# Antibody substitutions against a DUF4279 domain-containing protein

An asparagine sits in a loop of our target, a DUF4279 domain-containing protein from Pseudomonadota, where both chains of an antibody Fv reach it. Around it lie hydrophobic side chains and several acidic ones.

Target sequence: MESYIELSVISSILCSDEIVNFLGMPADKNWNTGDKIENTIMVEKESGWLIKSKKIKNVELDIQINSIINRIKGIEYKFKEISTLNETDVQLSAVIYYEEEPPLFFKKEIITWLSEIGASVDIDLYAI

Starting Fv: VH: EVQLLESGGGLVQPGGSLRLSCAASGFTISDYEMNWVRQAPGKGLEWVSSISSRRGRTYYADSVKGRFTISRDNSKNTLYLQMNSLRAEDTAVYYCAGQRGRGGMSVWGQGTTVTVSS VL: DIQMTQSPSSLSASVGDRVTITCRSSQRISKLLNWYQQKPGKAPKLLIFVASTLRSGVPSRFRGSGSETDFTLTISGLQPEDSATYYCQQSYKNPSTFGGGTKVEIK

A model of the two together, with the target as the first chain:
Amino acid sequence: MESYIELSVISSILCSDEIVNFLGMPADKNWNTGDKIENTIMVEKESGWLIKSKKIKNVELDIQINSIINRIKGIEYKFKEISTLNETDVQLSAVIYYEEEPPLFFKKEIITWLSEIGASVDIDLYAI
Amino acid sequence: EVQLLESGGGLVQPGGSLRLSCAASGFTISDYEMNWVRQAPGKGLEWVSSISSRRGRTYYADSVKGRFTISRDNSKNTLYLQMNSLRAEDTAVYYCAGQRGRGGMSVWGQGTTVTVSS
Amino acid sequence: DIQMTQSPSSLSASVGDRVTITCRSSQRISKLLNWYQQKPGKAPKLLIFVASTLRSGVPSRFRGSGSETDFTLTISGLQPEDSATYYCQQSYKNPSTFGGGTKVEIK
């Protein structure tokens, strides 16, 4: 099993620089509405701000989530606030590559943290 | 041609229900934040409810929360407002309106009139 | 909720005049403030979005300005067809809120 975690802020009303200024934190990756999506003829329909954990083999999902928790420690309230803006979403994405179906379990502490930052969860599963 | 067409308004007694529809043509409603905005006779515009473009999150004015439900059917390109427990103060012209990104509410319907009277 | 305070509530002016309508938000809303024109019996019409961007087809005599909490709609060279009620609206945070409106009448 190989996995990584992304925390993203996606907005139709803010550009990426506005998201950075709001959070007070630079992104690992950002984009704006209308930017070309690499290797496609499509363009981004929303602006985005994203940080991610390292892609690591045989590491539990909790450890990957905790690395993101640590990166935003002290500014969780800013994520909660930005999640209340019009057309703006905070999302935690878990990207998982597996051979056998992995257990998907979120501890109460993780659920509480997700609520504190106003985040939804998205899980991408890829059989290998 | 971009158009929005409301329907379903009418006269109803207090406590009654109505379902408003807003049919969209010339654009895809799931690309837009869709809104219901009402205007009581002789009054200003009041935002009532919205549904977000991508994730379909719903929002309501305090005055209608718990009584009104916004929804959409993307296969029919149609927005709905289910209005329950209607009160006299809900009497208004109801508009649907669409906003894309930062662009403001650029598309409006003609409105449908709801009258709540005993 | 973000309150939008619009002033004046009404004004009367002559053709050719410069009129100014103000809109103040109770919280900072960046530049996500829109202006609408509504004539009696008609749906509102978007004039300006993102505080200062004119919608295609809107006459250049309309101008929007401001950011954060203080916004202005200016009509330079008022025309008879500008007789209408004007609304500001913030689209920054739900619930989206409108100002109380400004009725513009031609003397």

All structures here are predictions, and every binding outcome is computed from them rather than measured. Numbering runs sequentially along each chain, without an antibody numbering scheme, and binder residues are marked VH or VL. The asparagine is target N86. Each mutant is built on, and compared with, the working design, meaning the best so far.

## VH R57L and VL L32R

VH R57, in CDR-H2, forms a salt bridge with target D89, while VL L32, in CDR-L1, rests against target I13. The mutant ranks far lower and yields no reliable binding pose. Removing a charge partner and placing a charge beside a hydrophobic residue could each be costly.

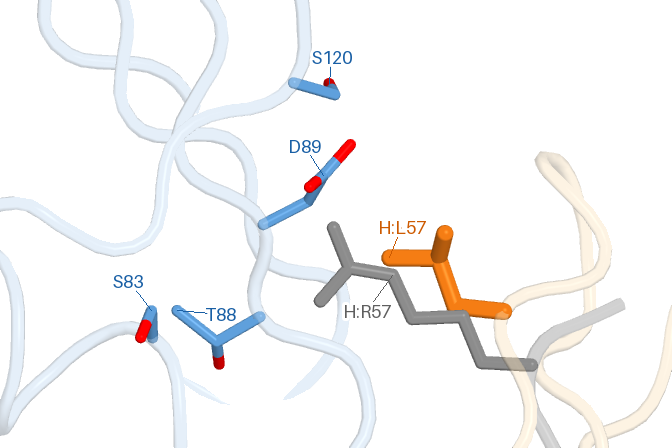
VH R57L near target S83, T88 and D89, with the old side chain gray, the new one orange and target residues blue. The close-ups each come from a single predicted structure, whose polar contacts are dashed; some don't hold up in repeat predictions, and the text doesn't count them.

## VL L32F and VL K93R

VL L32 contacts target I13, and VL K93, in CDR-L3, lies against target T84 and L85. Together, these substitutions are predicted to weaken binding greatly. The complex cannot be modelled with confidence. Both keep their chemical class but add bulk, so crowding is a possible cause.

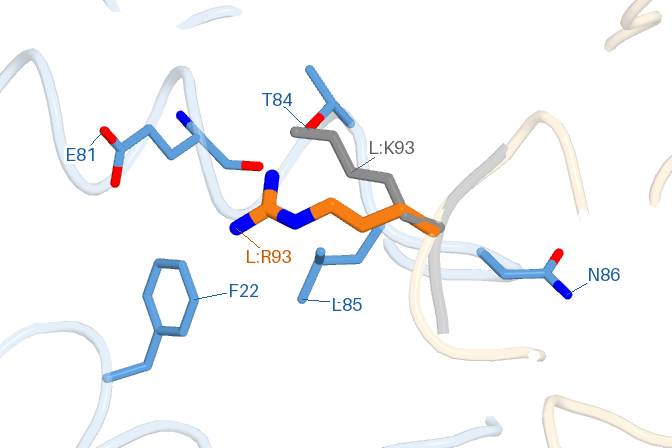
VL K93R laid onto the working design's pose, near target T84, L85 and N86.

## VH G101T and VH R102V

In CDR-H3, VH G101 grazes target S12 and I13, while VH R102 leans on I13 and pairs with target E18. The pair is computed to be highly unfavorable, leaving no dependable pose. Valine cannot form the salt bridge, and threonine restricts a flexible backbone, but this mutant cannot separate those effects.

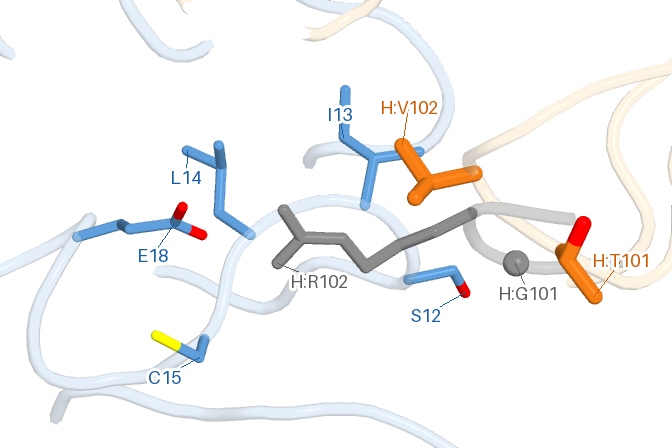
VH G101T and R102V laid onto the working design's pose, near target S12, I13 and E18.

## VL L32A and VL S91G

VL L32 covers target I13, and VL S91 makes a backbone hydrogen bond with target N86. Trimming both is predicted to diminish binding sharply. No convincing arrangement emerges. Alanine may leave I13 poorly covered, or glycine may loosen CDR-L3.

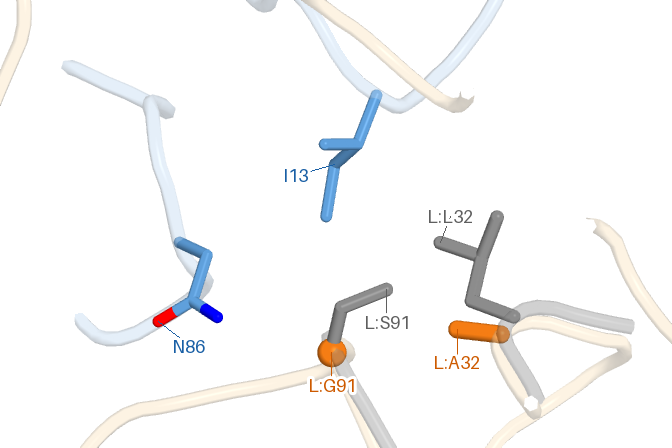
VL L32A and S91G with target I13 and N86.

## VH R55K

VH R55, in CDR-H2, lies against target D89 and forms a salt bridge with it. The lysine mutant ranks about the same and is not adopted. It trades those contacts for a hydrogen bond to target Q91. The loss may be tolerable because VH R57 also offers D89 a positive partner.

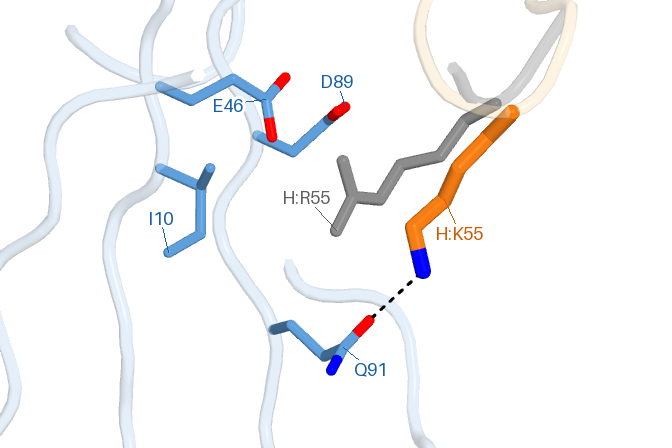
VH R55K among target E46, D89 and Q91.

## VL Y92V

VL Y92, in CDR-L3, sits against target L85 and shares a backbone-to-backbone hydrogen bond with target N86. Predicted binding is essentially unchanged, so the working design stands. Valine keeps both interactions, suggesting that the ring is dispensable. Nearby, VL N94 gains hydrogen bonds to N86, while VL L32 loses touch with target I13 and VL K93 with target T84.

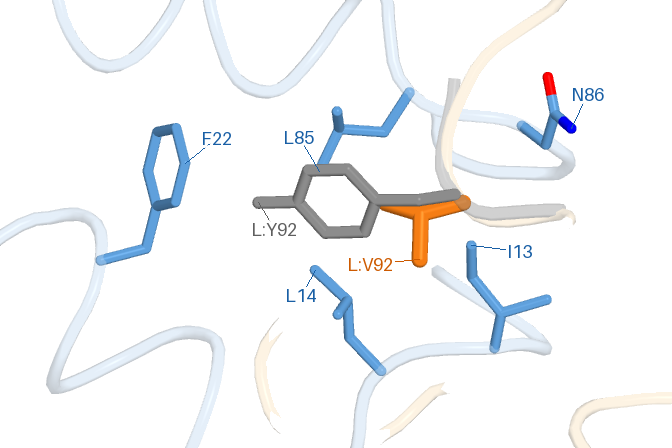
VL Y92V near target I13, L85 and N86.

## VL Y92F

This substitution removes only the hydroxyl from VL Y92, the neighbor of target L85 and N86. It is computed to be neutral and is not kept. Phenylalanine preserves the L85 contact and the backbone bond, although VL K93 slips off target T84. The hydroxyl apparently adds little.

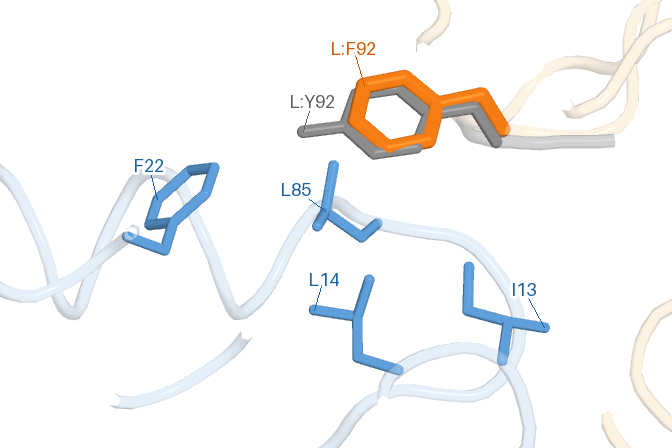
VL Y92F near target L14, F22 and L85.

## VH G101T

Here VH G101, which only brushes target S12 and I13, changes alone. The mutant ranks far lower, with no trustworthy pose. This substitution could therefore account for the earlier result with VH R102V, whose own effect remains unknown. Glycine probably permits a loop shape or close approach that branched threonine cannot.

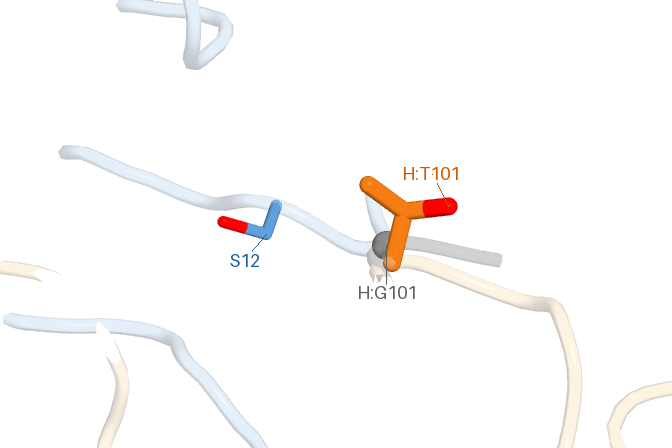
VH G101T beside target S12.

## VH R102K and VL K93H

VH R102 engages target I13 and E18, and VL K93 contacts target T84 and L85. A large drop in binding is predicted. The model finds no secure placement. Lysine keeps the charge but lacks arginine's flat guanidinium group, while histidine is shorter than lysine and mostly neutral; either difference could matter.

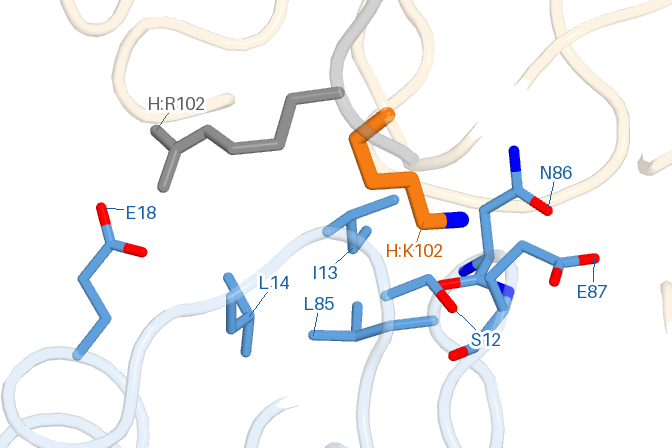
VH R102K laid onto the working design's pose, near target I13, L14 and E18.

## VH R57K

VH R57 supplies a salt bridge to target D89. With lysine there, the design ranks about level, and arginine stays. The bridge survives, suggesting that either positive side chain serves. Elsewhere, VH R54 gains a bridge to D89 and VL N94 hydrogen-bonds to target N86, while VH E33 loses its bond to N86 and its close fit against target E87.

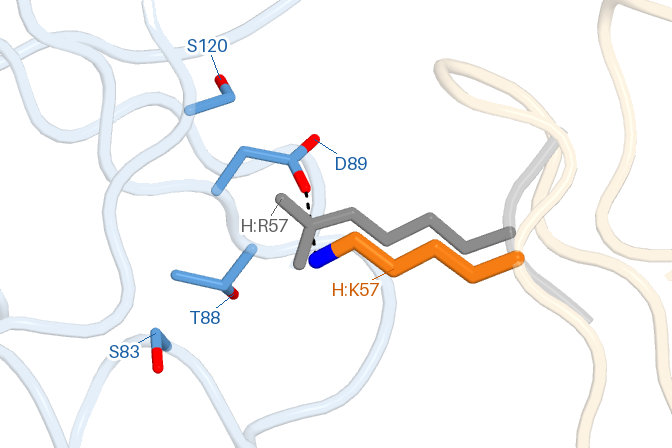
VH R57K near target S83, T88 and D89.

## VH E33H and VL L32P

VH E33, in CDR-H1, hydrogen-bonds to target N86 and presses against target E87 despite their like charges. VL L32 meets target I13. The combination is computed to be strongly unfavorable, and its pose is unresolved. Histidine could ease the repulsion yet disturb the bond to N86, and proline could distort CDR-L1.

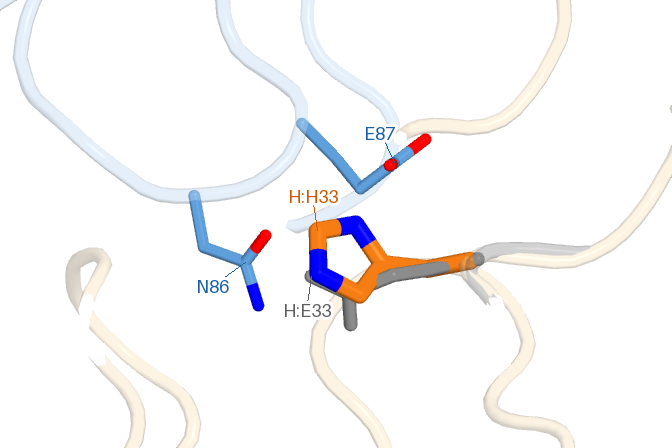
VH E33H laid onto the working design's pose, beside target N86 and E87.

## VL S30T

VL S30, in CDR-L1, makes only glancing contact with target E18, a helix residue. Threonine leaves predicted binding about where it was and is not retained. It makes no persistent target contact, so it is probably too short to add anything.

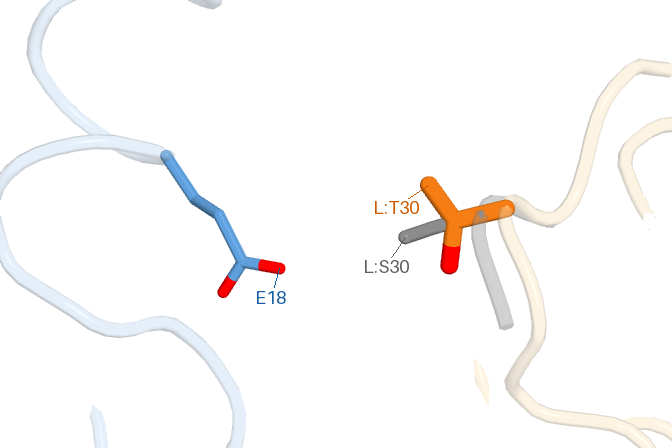
VL S30T near target E18.

## VH S53K and VL N94E

VH S53, in CDR-H2, hydrogen-bonds to target E87 through both backbone and side chain. VL N94, in CDR-L3, skims target T84 and N86. This mutant is predicted to weaken binding severely. It has no credible pose. Lysine may be too long for serine's place, despite its complementary charge, or glutamate may be repelled by this acidic site.

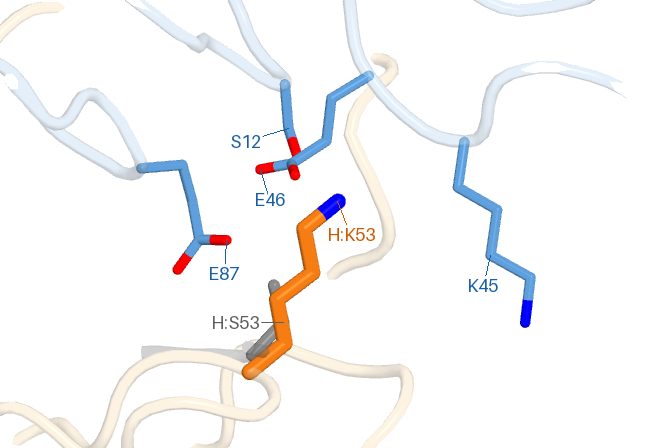
VH S53K laid onto the working design's pose, near target K45, E46 and E87.

## VL S30L

Leucine now replaces VL S30, which scarcely reaches target E18. The substitution is predicted to boost binding, and the mutant becomes the working design. Leucine settles against E18, and VL N94 gains a hydrogen bond to target N86. Glutamate has nonpolar carbons behind its charged tip, and leucine plausibly reaches them where serine and threonine fall short.

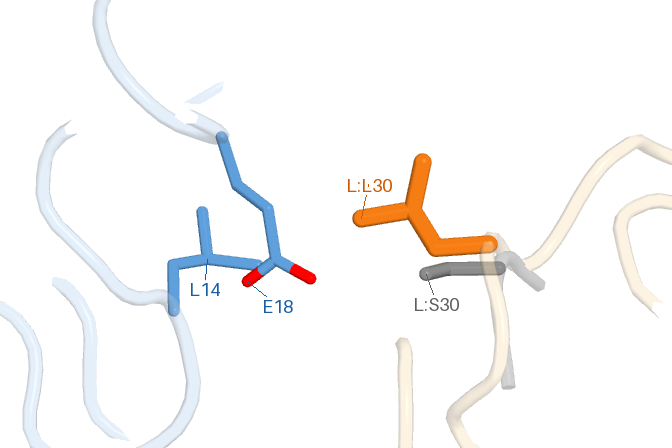
VL S30L with target L14 and E18.

## VH R54S and VL Y92F

In the working design, VH R54 of CDR-H2 touches target I10 and forms salt bridges with target E46 and D89. VL Y92 contacts target L85 and N86. The mutant ranks lower and is set aside. Serine manages only a hydrogen bond to E46, phenylalanine keeps tyrosine's contacts, and VH R102 loses its fit against target I13. Since VL Y92F alone was neutral earlier, losing the arginine is the likelier cause.

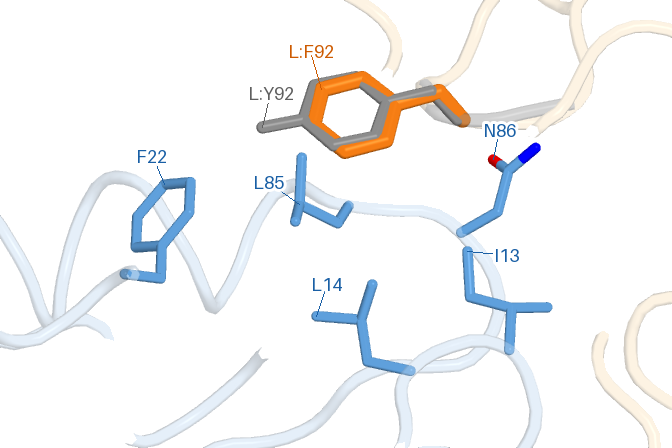
VL Y92F near target I13, L85 and N86.

## VL Y92F and VL N94P

VL Y92 contacts target L85 and N86, while VL N94 now hydrogen-bonds to N86 through backbone and side chain. The pair is predicted to strengthen binding, and both substitutions enter the working design. Phenylalanine maintains the old contacts, and proline nestles against N86 in place of the hydrogen bonds. Given the earlier neutrality of VL Y92F, proline probably drives the gain, perhaps by stiffening CDR-L3, though it is not tested alone.

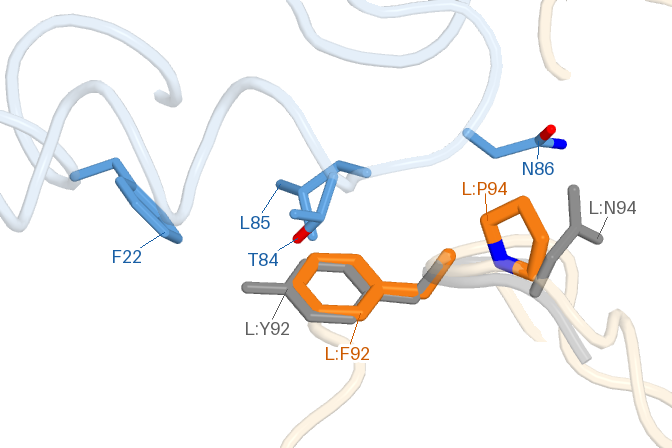
VL Y92F and N94P near target T84, L85 and N86.

## VL L30V and VL K93Y

VL L30 rests on target E18, and VL K93 spans target T84 and L85. The mutant ranks far lower, so neither substitution is kept. Valine hardly reaches E18, and tyrosine holds L85 but loses T84. VL F92 gains contact with target L14 and F22, and VL P94 with L85. Meanwhile, VH E33 loses its bond to target N86 and VH R54 leaves target I10. Shorter reach and a shifted interface may both contribute.

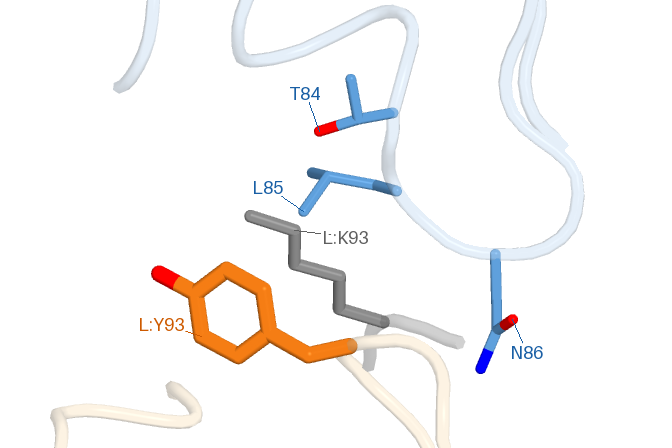
VL K93Y beside target T84, L85 and N86.

## The resulting design

The best design carries VL S30L, Y92F and N94P. It ranks far higher than the start, and its predicted interface is moderately confident.

Final Fv: VH: EVQLLESGGGLVQPGGSLRLSCAASGFTISDYEMNWVRQAPGKGLEWVSSISSRRGRTYYADSVKGRFTISRDNSKNTLYLQMNSLRAEDTAVYYCAGQRGRGGMSVWGQGTTVTVSS VL: DIQMTQSPSSLSASVGDRVTITCRSSQRILKLLNWYQQKPGKAPKLLIFVASTLRSGVPSRFRGSGSETDFTLTISGLQPEDSATYYCQQSFKPPSTFGGGTKVEIK

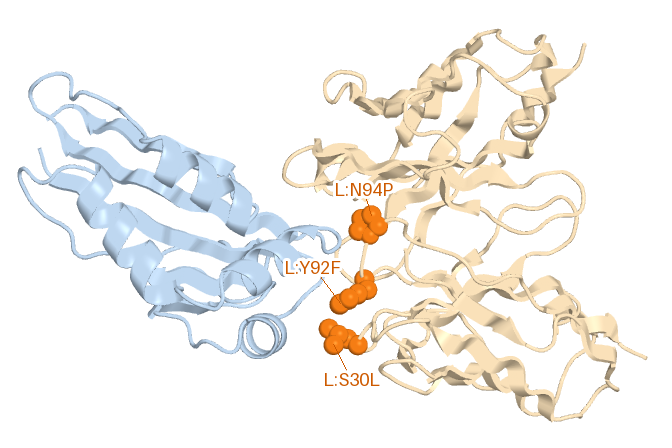
The final complex, with the target pale blue, the binder pale orange and side chains that differ from the start as orange spheres.

## What this target wants

The predictions favor a binder that surrounds the target loop from L85 to E87. VL S91 and F92 make backbone hydrogen bonds with N86, VL P94 fits against it, and VH E33 and S53 hydrogen-bond to N86 and E87, respectively. At VL 92, tyrosine, phenylalanine and valine all provide a suitable surface for target L85.

Target E46 and D89 call for positive charge from CDR-H2. Arginine is favored over serine at VH 54, while lysine is tolerated at either VH 55 or VH 57. Around target I13 and E18, the favored arrangement is leucine at VL 30 and VL 32, arginine at VH 102 and glycine at VH 101.

The clearest substitution to avoid is VH G101T, and short side chains at VL 30 appear to miss a useful contact. Replacing VL L32, VL K93 or VH R102 also deserves caution: every such mutant ranks far lower, although each carries a second substitution that could be responsible.